A minibinder against a fly GST N-terminal domain-containing protein

The starting design was a helical minibinder of 65 residues, set against a largely helical surface of a GST N-terminal domain-containing protein from acalyptrate flies. The target sequence may represent just one domain of that protein.

Target: MSAPILYYDDRSPPVRSCLMLIKMLNINVELRFVDLFKGAQFDKDFLALNPQHSVPTLVHNELLLTDSHVILIHLAEHFDEAGKWWPKEYADRMKVFNRLFFECSFLFRRDSDLMVLSRRVNCKL

Starting binder: MEEILKIFAEFFPDMSEEKREVLRKLLEKIAEEDGDPVMRALAFPLGELVYMADDPKEVLRILSN

Structure prediction before any mutation:
């Protein structure tokens, strides 16, 4: 398989998760810096690649991935050959998806939907 | 455990002390359950989850069961 290309700015927390996995698995990744403070995510060439103008963005074998958790899963499935961090058994993978999507939905579904609304309700009560 | 904490510190050096302590406790729980492939797979988004959390103590409660 060809080397993945990761568009990144390490000031982005989701990018940092991807970079950690790349380091821990010693993945050969081509890194391309997108300077978020200078607005490089809005450059014409980057917008043509990823209209959502977000990092991290991974390109691997013509697959374009724009969500950090999807990128983490993709990298683990392709590069964690020993199964040190990502389970090989189907049932265990489904349990990880189940737990991961629940936690992301519950904890980070726009803090306003769960965490902020909970505070507002508590304040009224 | 010390090695993975150093890696988290490398990539999240600006994490608050409260968030660092939550992250440490979650990683200790993963180490206690070594051999649980589901718990180990959750380690990688953990820094992001804790760093971005509005309430890190609630993250600890939810993820610790």
């Amino acid at each position: 398989m060809s080397a993945p290309i990761l568009y990144y700015d390490d000031r982005s927390p989701p990018v940092r998760s991807c970079l950690m996995l790349i380091k821990m698995l010693n993945i050969n990744v081509e890194l391309r810096f997108v300077d978020l403070f200078k607005g490089a995510q809005f450059d014409k060439d980057f917008l043509a690649l990823n209209p959502q103008h977000s990092v991290p963005t991974l390109v691997h074998n013509e697959l374009l991935l724009t969500d950090s958790h999807v990128i983490l899963i993709h990298l683990a499935e392709h590069f964690d050959e020993a199964g040190k961090w990502w389970p090989k058994e189907y049932a265990d993978r489904m349990k990880v998806f189940n737990r991961l999507f629940f936690e992301c939905s519950f904890l980070f579904r726009r803090d306003s939907d769960l965490m902020v609304l909970s505070r507002r309700v508590n304040c009224k009560l | 455990m010390e090695e993975i904490l150093k890696i988290f510190a490398e990539f999240f050096p600006d994490m608050s002390e409260e968030k660092r302590e939550v992250l440490r406790k979650l990683l200790e729980k993963i180490a206690e359950e070594d051999g649980d492939p589901v718990m180990r797979a959750l380690a990688f988004p953990l820094g992001e989850l804790v760093y971005m959390a509005d309430d890190p103590k609630e993250v600890l409660r939810i993820l610790s069961n």

Every structure here was modelled, and every verdict on binding is a prediction from the modelled interface, not a measurement.

The binder's first helix lay against the target's Met20, Lys23 and Met24. Its third helix ran across the site, from the target's Trp85 and Val96 to Pro13, and its fourth reached the region around the target's Arg99. Each trial made a pair of replacements in the baseline, meaning the best binder so far.

The first trial changed Ile30 to Thr and Pro45 to His. Ile30 had no lasting contact with the target, and Pro45 only grazed the target's Ser17, His69, Leu72 and Leu100. Against the starting design, the predicted result was far better, and this variant became the baseline. His45 hydrogen-bonded to the target's His69 and nestled against Leu72, Ile73 and Leu100, while Thr30 stayed clear of the target. A polar ring plausibly suits this mixed pocket, and removing a proline may steady the helix, but the two replacements were not tested separately.

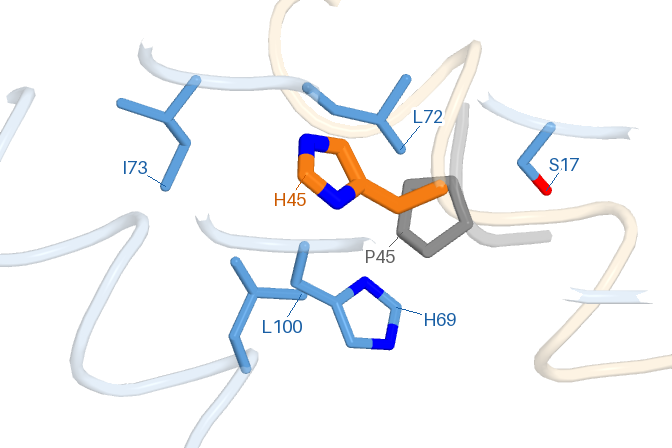
Pro45 to His, with the old side chain in gray, the new one in orange, and the target's Ser17, His69, Leu72, Ile73 and Leu100 in blue. Each close-up shows one of several predicted models, with close polar atoms joined by dashes; the description keeps to bonds found in a majority of the models.

The second trial changed Ile7 to Leu and Leu49 to Ile. Ile7 had rested on the target's Met20, Lys23 and Met24, and Leu49 on His69 and Glu103. The modelled interaction with the target benefited, and both replacements were carried into the baseline. Leu7 kept the same partners, and Ile49 kept only His69. Elsewhere, the binder's Arg40 gained a hydrogen bond to the backbone of the target's Lys84, and the binder's Glu48 a backbone hydrogen bond to Ser17. A subtle reseating may have helped, though the contacts do not single out a cause.

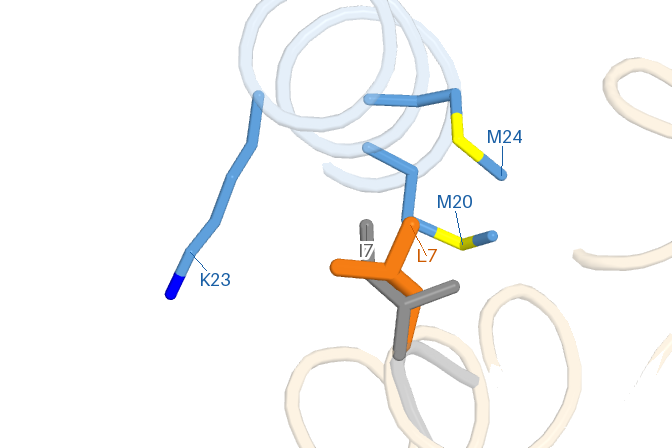
Ile7 to Leu, beside the target's Met20, Lys23 and Met24.

The third trial changed Glu10 to Tyr and Pro37 to Val. Glu10 had formed a salt bridge with the target's Lys23, while Pro37 brushed Pro87 and Asp92. Predicted binding worsened sharply, so the baseline stood. Val37 settled against the target's Pro87, but Tyr10 found no stable partner and the binder shifted. Losing the charge pair may have loosened the first helix, since the binder's Leu7 also left the target's Met20 and Lys23.

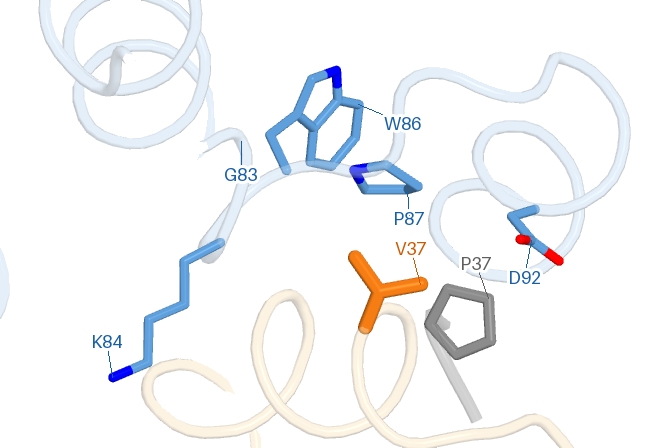
Pro37 to Val, near the target's Lys84, Trp86, Pro87 and Asp92.

The fourth trial changed Phe44 to Tyr and Ile49 to Ser. Phe44 had sat among the target's Met20, Leu21, Met24 and Trp85, and Ile49 against His69. In the model, the pair appeared to impair binding severely, and it was dropped. Tyr44 kept its neighbours and hydrogen-bonded to the backbone of the target's Ser17 and Leu21, while Ser49 traded His69 for a hydrogen bond to Glu103. Burying a hydroxyl means stripping away its water, and the new bonds may not have repaid that cost or the lost packing.

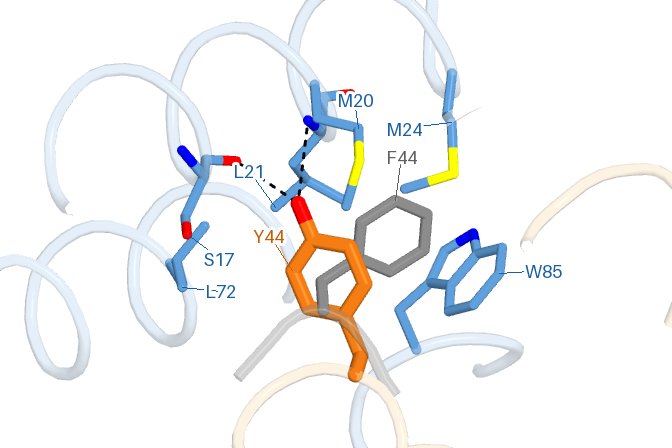
Phe44 to Tyr, among the target's Ser17, Met20, Leu21, Met24, Leu72 and Trp85.

The fifth trial changed Ala41 to Leu and His45 to Arg. Ala41 had touched the target's Trp86 and Pro87, and His45 had occupied the pocket by His69. With these, the binder was predicted to rank far below the baseline, which stayed. Leu41 reached further, to target residues including Leu21, Leu72 and Ile73. Arg45 kept the hydrogen bond to His69 but lost Leu72 and Ile73, and the binder moved. The larger side chains may have crowded the site.

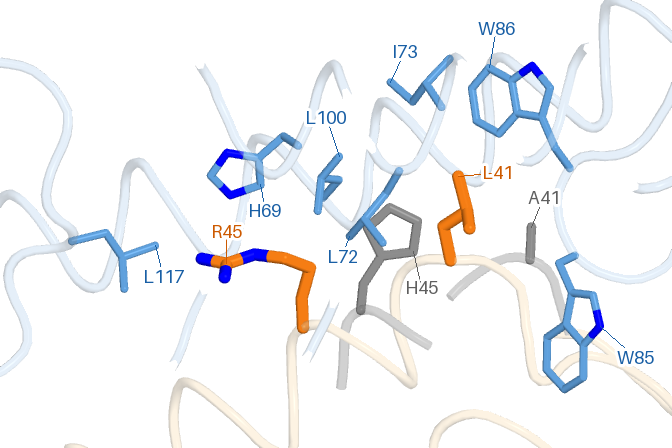
Ala41 to Leu and His45 to Arg, with the target's His69, Leu72, Ile73, Trp85, Trp86 and Leu100.

The sixth trial changed His45 to Ser and Met52 to Glu. His45 had both bonded and packed in the target's His69 pocket, and Met52 had covered Pro13 and Pro14. The computed comparison with the baseline came out far worse, and neither replacement was kept. Ser45 still hydrogen-bonded to the target's His69 but gave up the packing, and Glu52 lay against Pro13 and Arg120. An underfilled pocket and a charge beside a nonpolar proline could each have contributed.

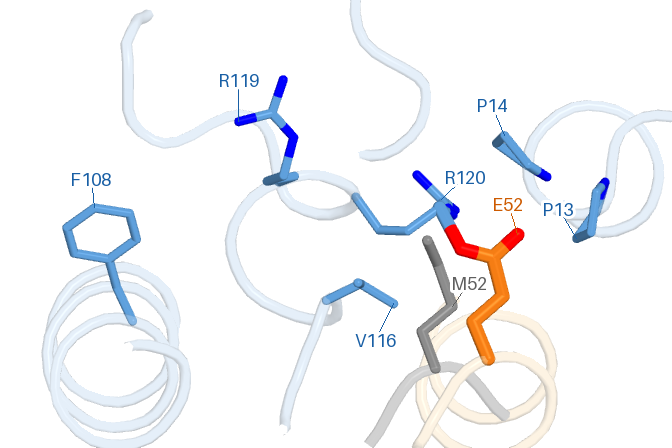
Met52 to Glu, near the target's Pro13, Pro14, Arg119 and Arg120.

The seventh trial changed Arg40 to Met and Gly47 to Phe. Arg40 had lain along the target's Lys84 and Trp85, bonding to the Lys84 backbone, while Gly47 scarcely met Ser17. The predicted interaction suffered badly, leaving the baseline in place. Met40 preserved the packing but not the hydrogen bond, and Phe47 gained no real contact. The binder shifted, and its Glu10 lost the salt bridge to the target's Lys23. A bulky ring in place of glycine may have disturbed the binder's own fold.

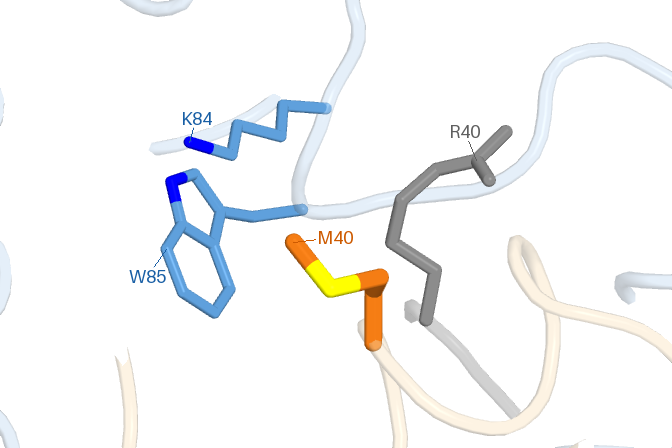
Arg40 to Met, beside the target's Lys84 and Trp85.

The eighth trial changed His45 to Val and Met52 to Ser, at the positions facing the target's His69 pocket and its Pro13 and Pro14. Modelled binding fell steeply, and the variant was set aside. Val45 touched the target's His69 and Leu100 but made no hydrogen bond, and Ser52 hardly reached Pro13. Both side chains were probably too short to cover the surfaces they inherited.

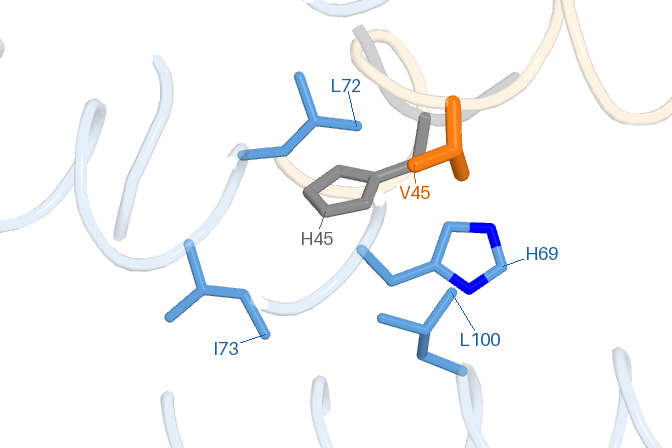
His45 to Val, facing the target's His69, Leu72, Ile73 and Leu100.

The ninth trial changed Leu42 to Met and Leu63 to Ala. Leu42 had leaned on the target's Arg99 and Leu100. Leu63 had touched Arg99 and Glu103, with a backbone hydrogen bond to Arg99. The pair appeared to weaken predicted binding greatly and was not adopted. Met42 kept its partners and added the target's Val96, but Ala63 lost contact and the binder moved. The fourth helix may have lost an anchor.

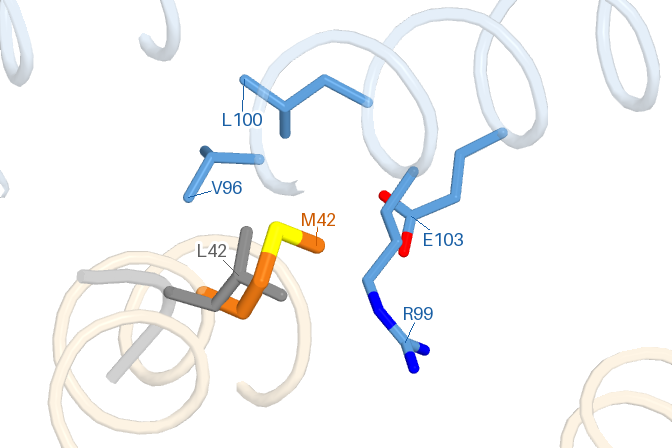
Leu42 to Met, with the target's Val96, Arg99, Leu100 and Glu103.

The tenth trial changed Phe11 to Leu and Phe44 to Tyr. Phe11 had covered the target's Leu19, Met20 and Lys23, and Phe44 had met Met20, Leu21, Met24 and Trp85. This binder was expected to rank far below the baseline, which was retained. It could not be placed reliably on the target, so no contacts explain the result. Both variants with Tyr44 fared poorly, which casts suspicion on the hydroxyl, but each carried another replacement.

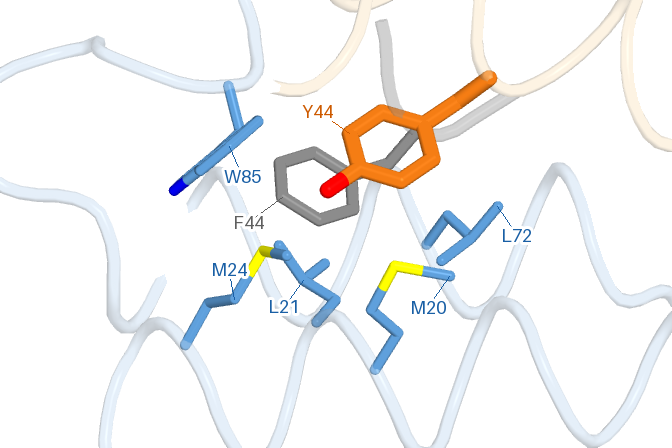
Phe44 to Tyr, with the target's Met20, Leu21, Met24, Leu72 and Trp85.

The eleventh trial changed Phe8 to Asn and Val38 to Asn. Phe8 had touched the target's Met20, and Val38 had fitted against Asp92, Lys95 and Val96. Compared with the baseline, the prediction was far worse, and the pair was discarded. Asn8 still met the target's Met20, but Asn38 held only Lys95 and the binder shifted. Polar amides were probably poor substitutes against methionine and valine.

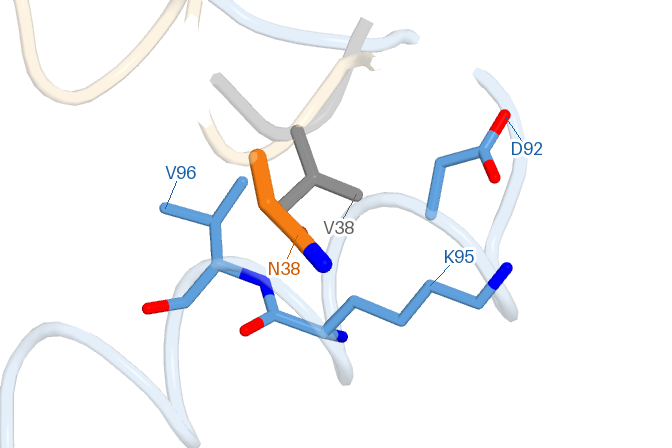
Val38 to Asn, near the target's Asp92, Lys95 and Val96.

The twelfth trial changed Leu7 to Met and Leu42 to Glu. Leu7 had rested on the target's Met20, Lys23 and Met24, and Leu42 on Arg99 and Leu100. The computed interaction suffered heavily, so the baseline remained. The model gave no trustworthy placement. Glutamate might seem a natural partner for the target's Arg99, but a charge beside Leu100 could be costly, an inference that cannot be checked against contacts here.

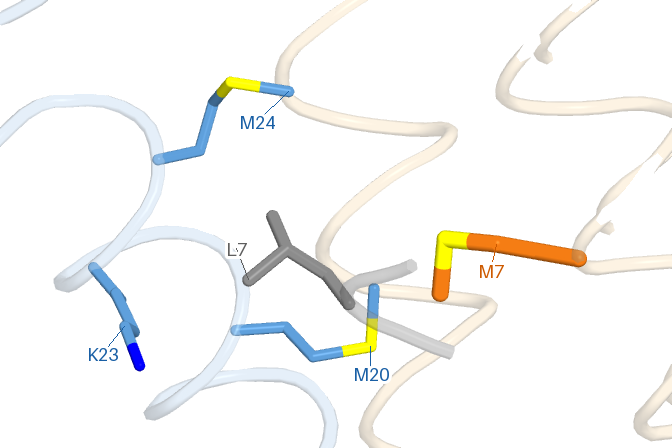
Leu7 to Met, laid onto the baseline's pose beside the target's Met20, Lys23 and Met24.

The thirteenth trial changed Ile62 to His and Asn65 to Asp. Ile62 had lain against the target's Phe102, while Asn65 just skimmed Arg99. Predicted binding worsened greatly, and neither replacement went forward. How this variant would sit was uncertain. A more polar residue at position 62 may have weakened a hydrophobic contact, though the added charge at the chain's end could also have mattered.

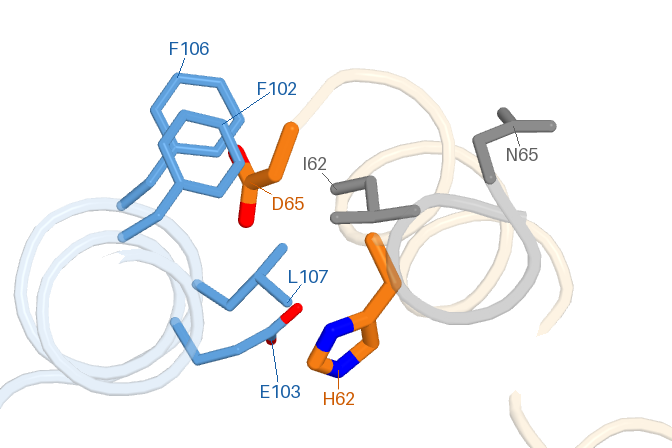
Ile62 to His and Asn65 to Asp, laid onto the baseline's pose near the target's Phe102, Glu103, Phe106 and Leu107.

The fourteenth trial changed Phe8 to Ile and Ala43 to Val. Phe8 had met the target's Met20, and Ala43 its Trp85. The pair appeared strongly detrimental to modelled binding and was left behind. Both new residues kept those partners, so their own contacts do not explain the loss. The binder's Arg40 did stop packing against the target's Lys84 and Trp85, perhaps because side chains branched near the backbone altered how the helices fitted together.

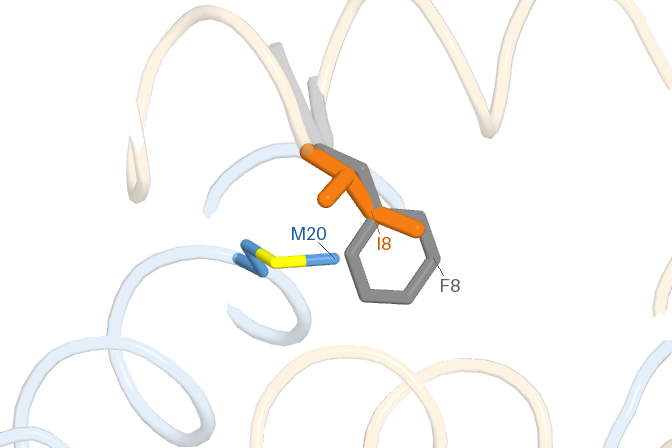
Phe8 to Ile, beside the target's Met20.

The fifteenth trial changed Val38 to Ser and Leu63 to Asn. Val38 had touched the target's Asp92, Lys95 and Val96, and Leu63 its Arg99 and Glu103. The prediction put this binder far below the baseline, which was unchanged. No dependable pose emerged. As in the earlier trials at these positions, giving up nonpolar contact along this target helix is a possible cause.

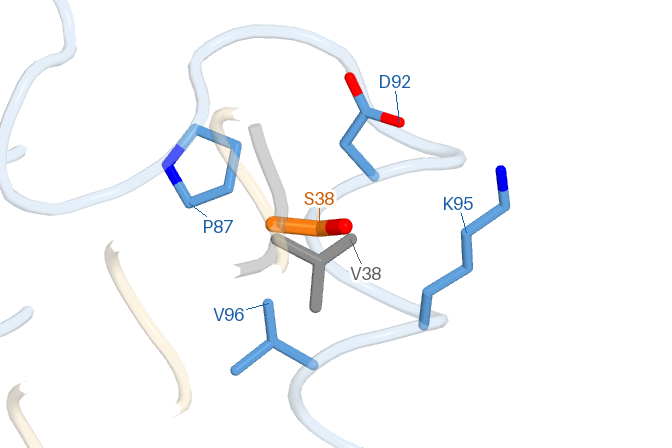
Val38 to Ser, near the target's Pro87, Asp92, Lys95 and Val96.

The sixteenth trial changed His45 to Phe and Tyr51 to Ala. His45 had bonded to the target's His69 amid Leu72, Ile73 and Leu100, and Tyr51 had rested on Pro13. Set against the baseline, the computed result was far worse, and the variant was not kept. Phe45 held the nonpolar partners and added the target's Trp86 but lost His69, while Ala51 no longer reached the target. Either the missing hydrogen bond or the lost ring against proline could have mattered.

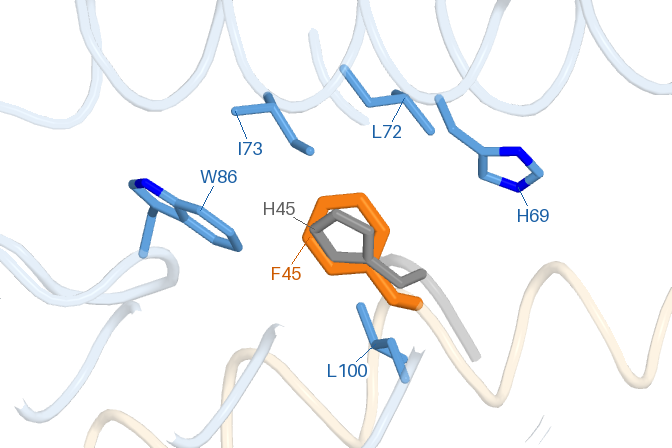
His45 to Phe, among the target's His69, Leu72, Ile73, Trp86 and Leu100.

The best design overall was the one from the second trial, carrying Ile7 to Leu, Ile30 to Thr, Pro45 to His and Leu49 to Ile. It was predicted to bind far better than the start, with a confidently modelled interface.

Final binder: MEEILKLFAEFFPDMSEEKREVLRKLLEKTAEEDGDPVMRALAFHLGEIVYMADDPKEVLRILSN

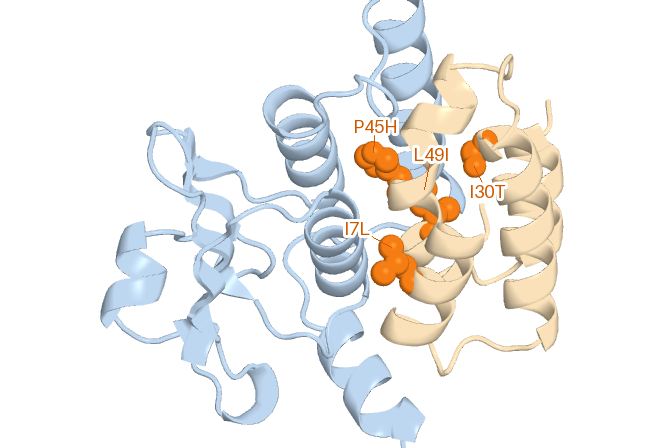
The whole final complex, with the target in pale blue, the binder in pale orange, and the side chains that differ from the start as orange spheres.

Because replacements came in pairs, the lessons for single positions remain inferences. The predictions favor an interface centred on the binder's third helix, with histidine at position 45, the only residue tried there that both bonded to the target's His69 and packed against Leu72, Ile73 and Leu100. They favor nonpolar cover around the target's Met20 from the binder's Leu7, Phe8, Phe11 and Phe44, and over the target's Pro13 from Tyr51 and Met52. The target's helix from Asp92 to Glu103 appears to want aliphatic partners, supplied by the binder's Val38, Leu42, Ile62 and Leu63.

The favored design also has well-placed polar groups: the binder's Glu10 with the target's Lys23, Arg40 with the target's Lys84 backbone, and Glu48 with the target's Ser17 and Ser68. The predictions argue against adding bulk at binder positions 41, 43 and 47, putting a hydroxyl on the ring at 44, or making the nonpolar anchors smaller or more polar, even when that offers a new hydrogen bond.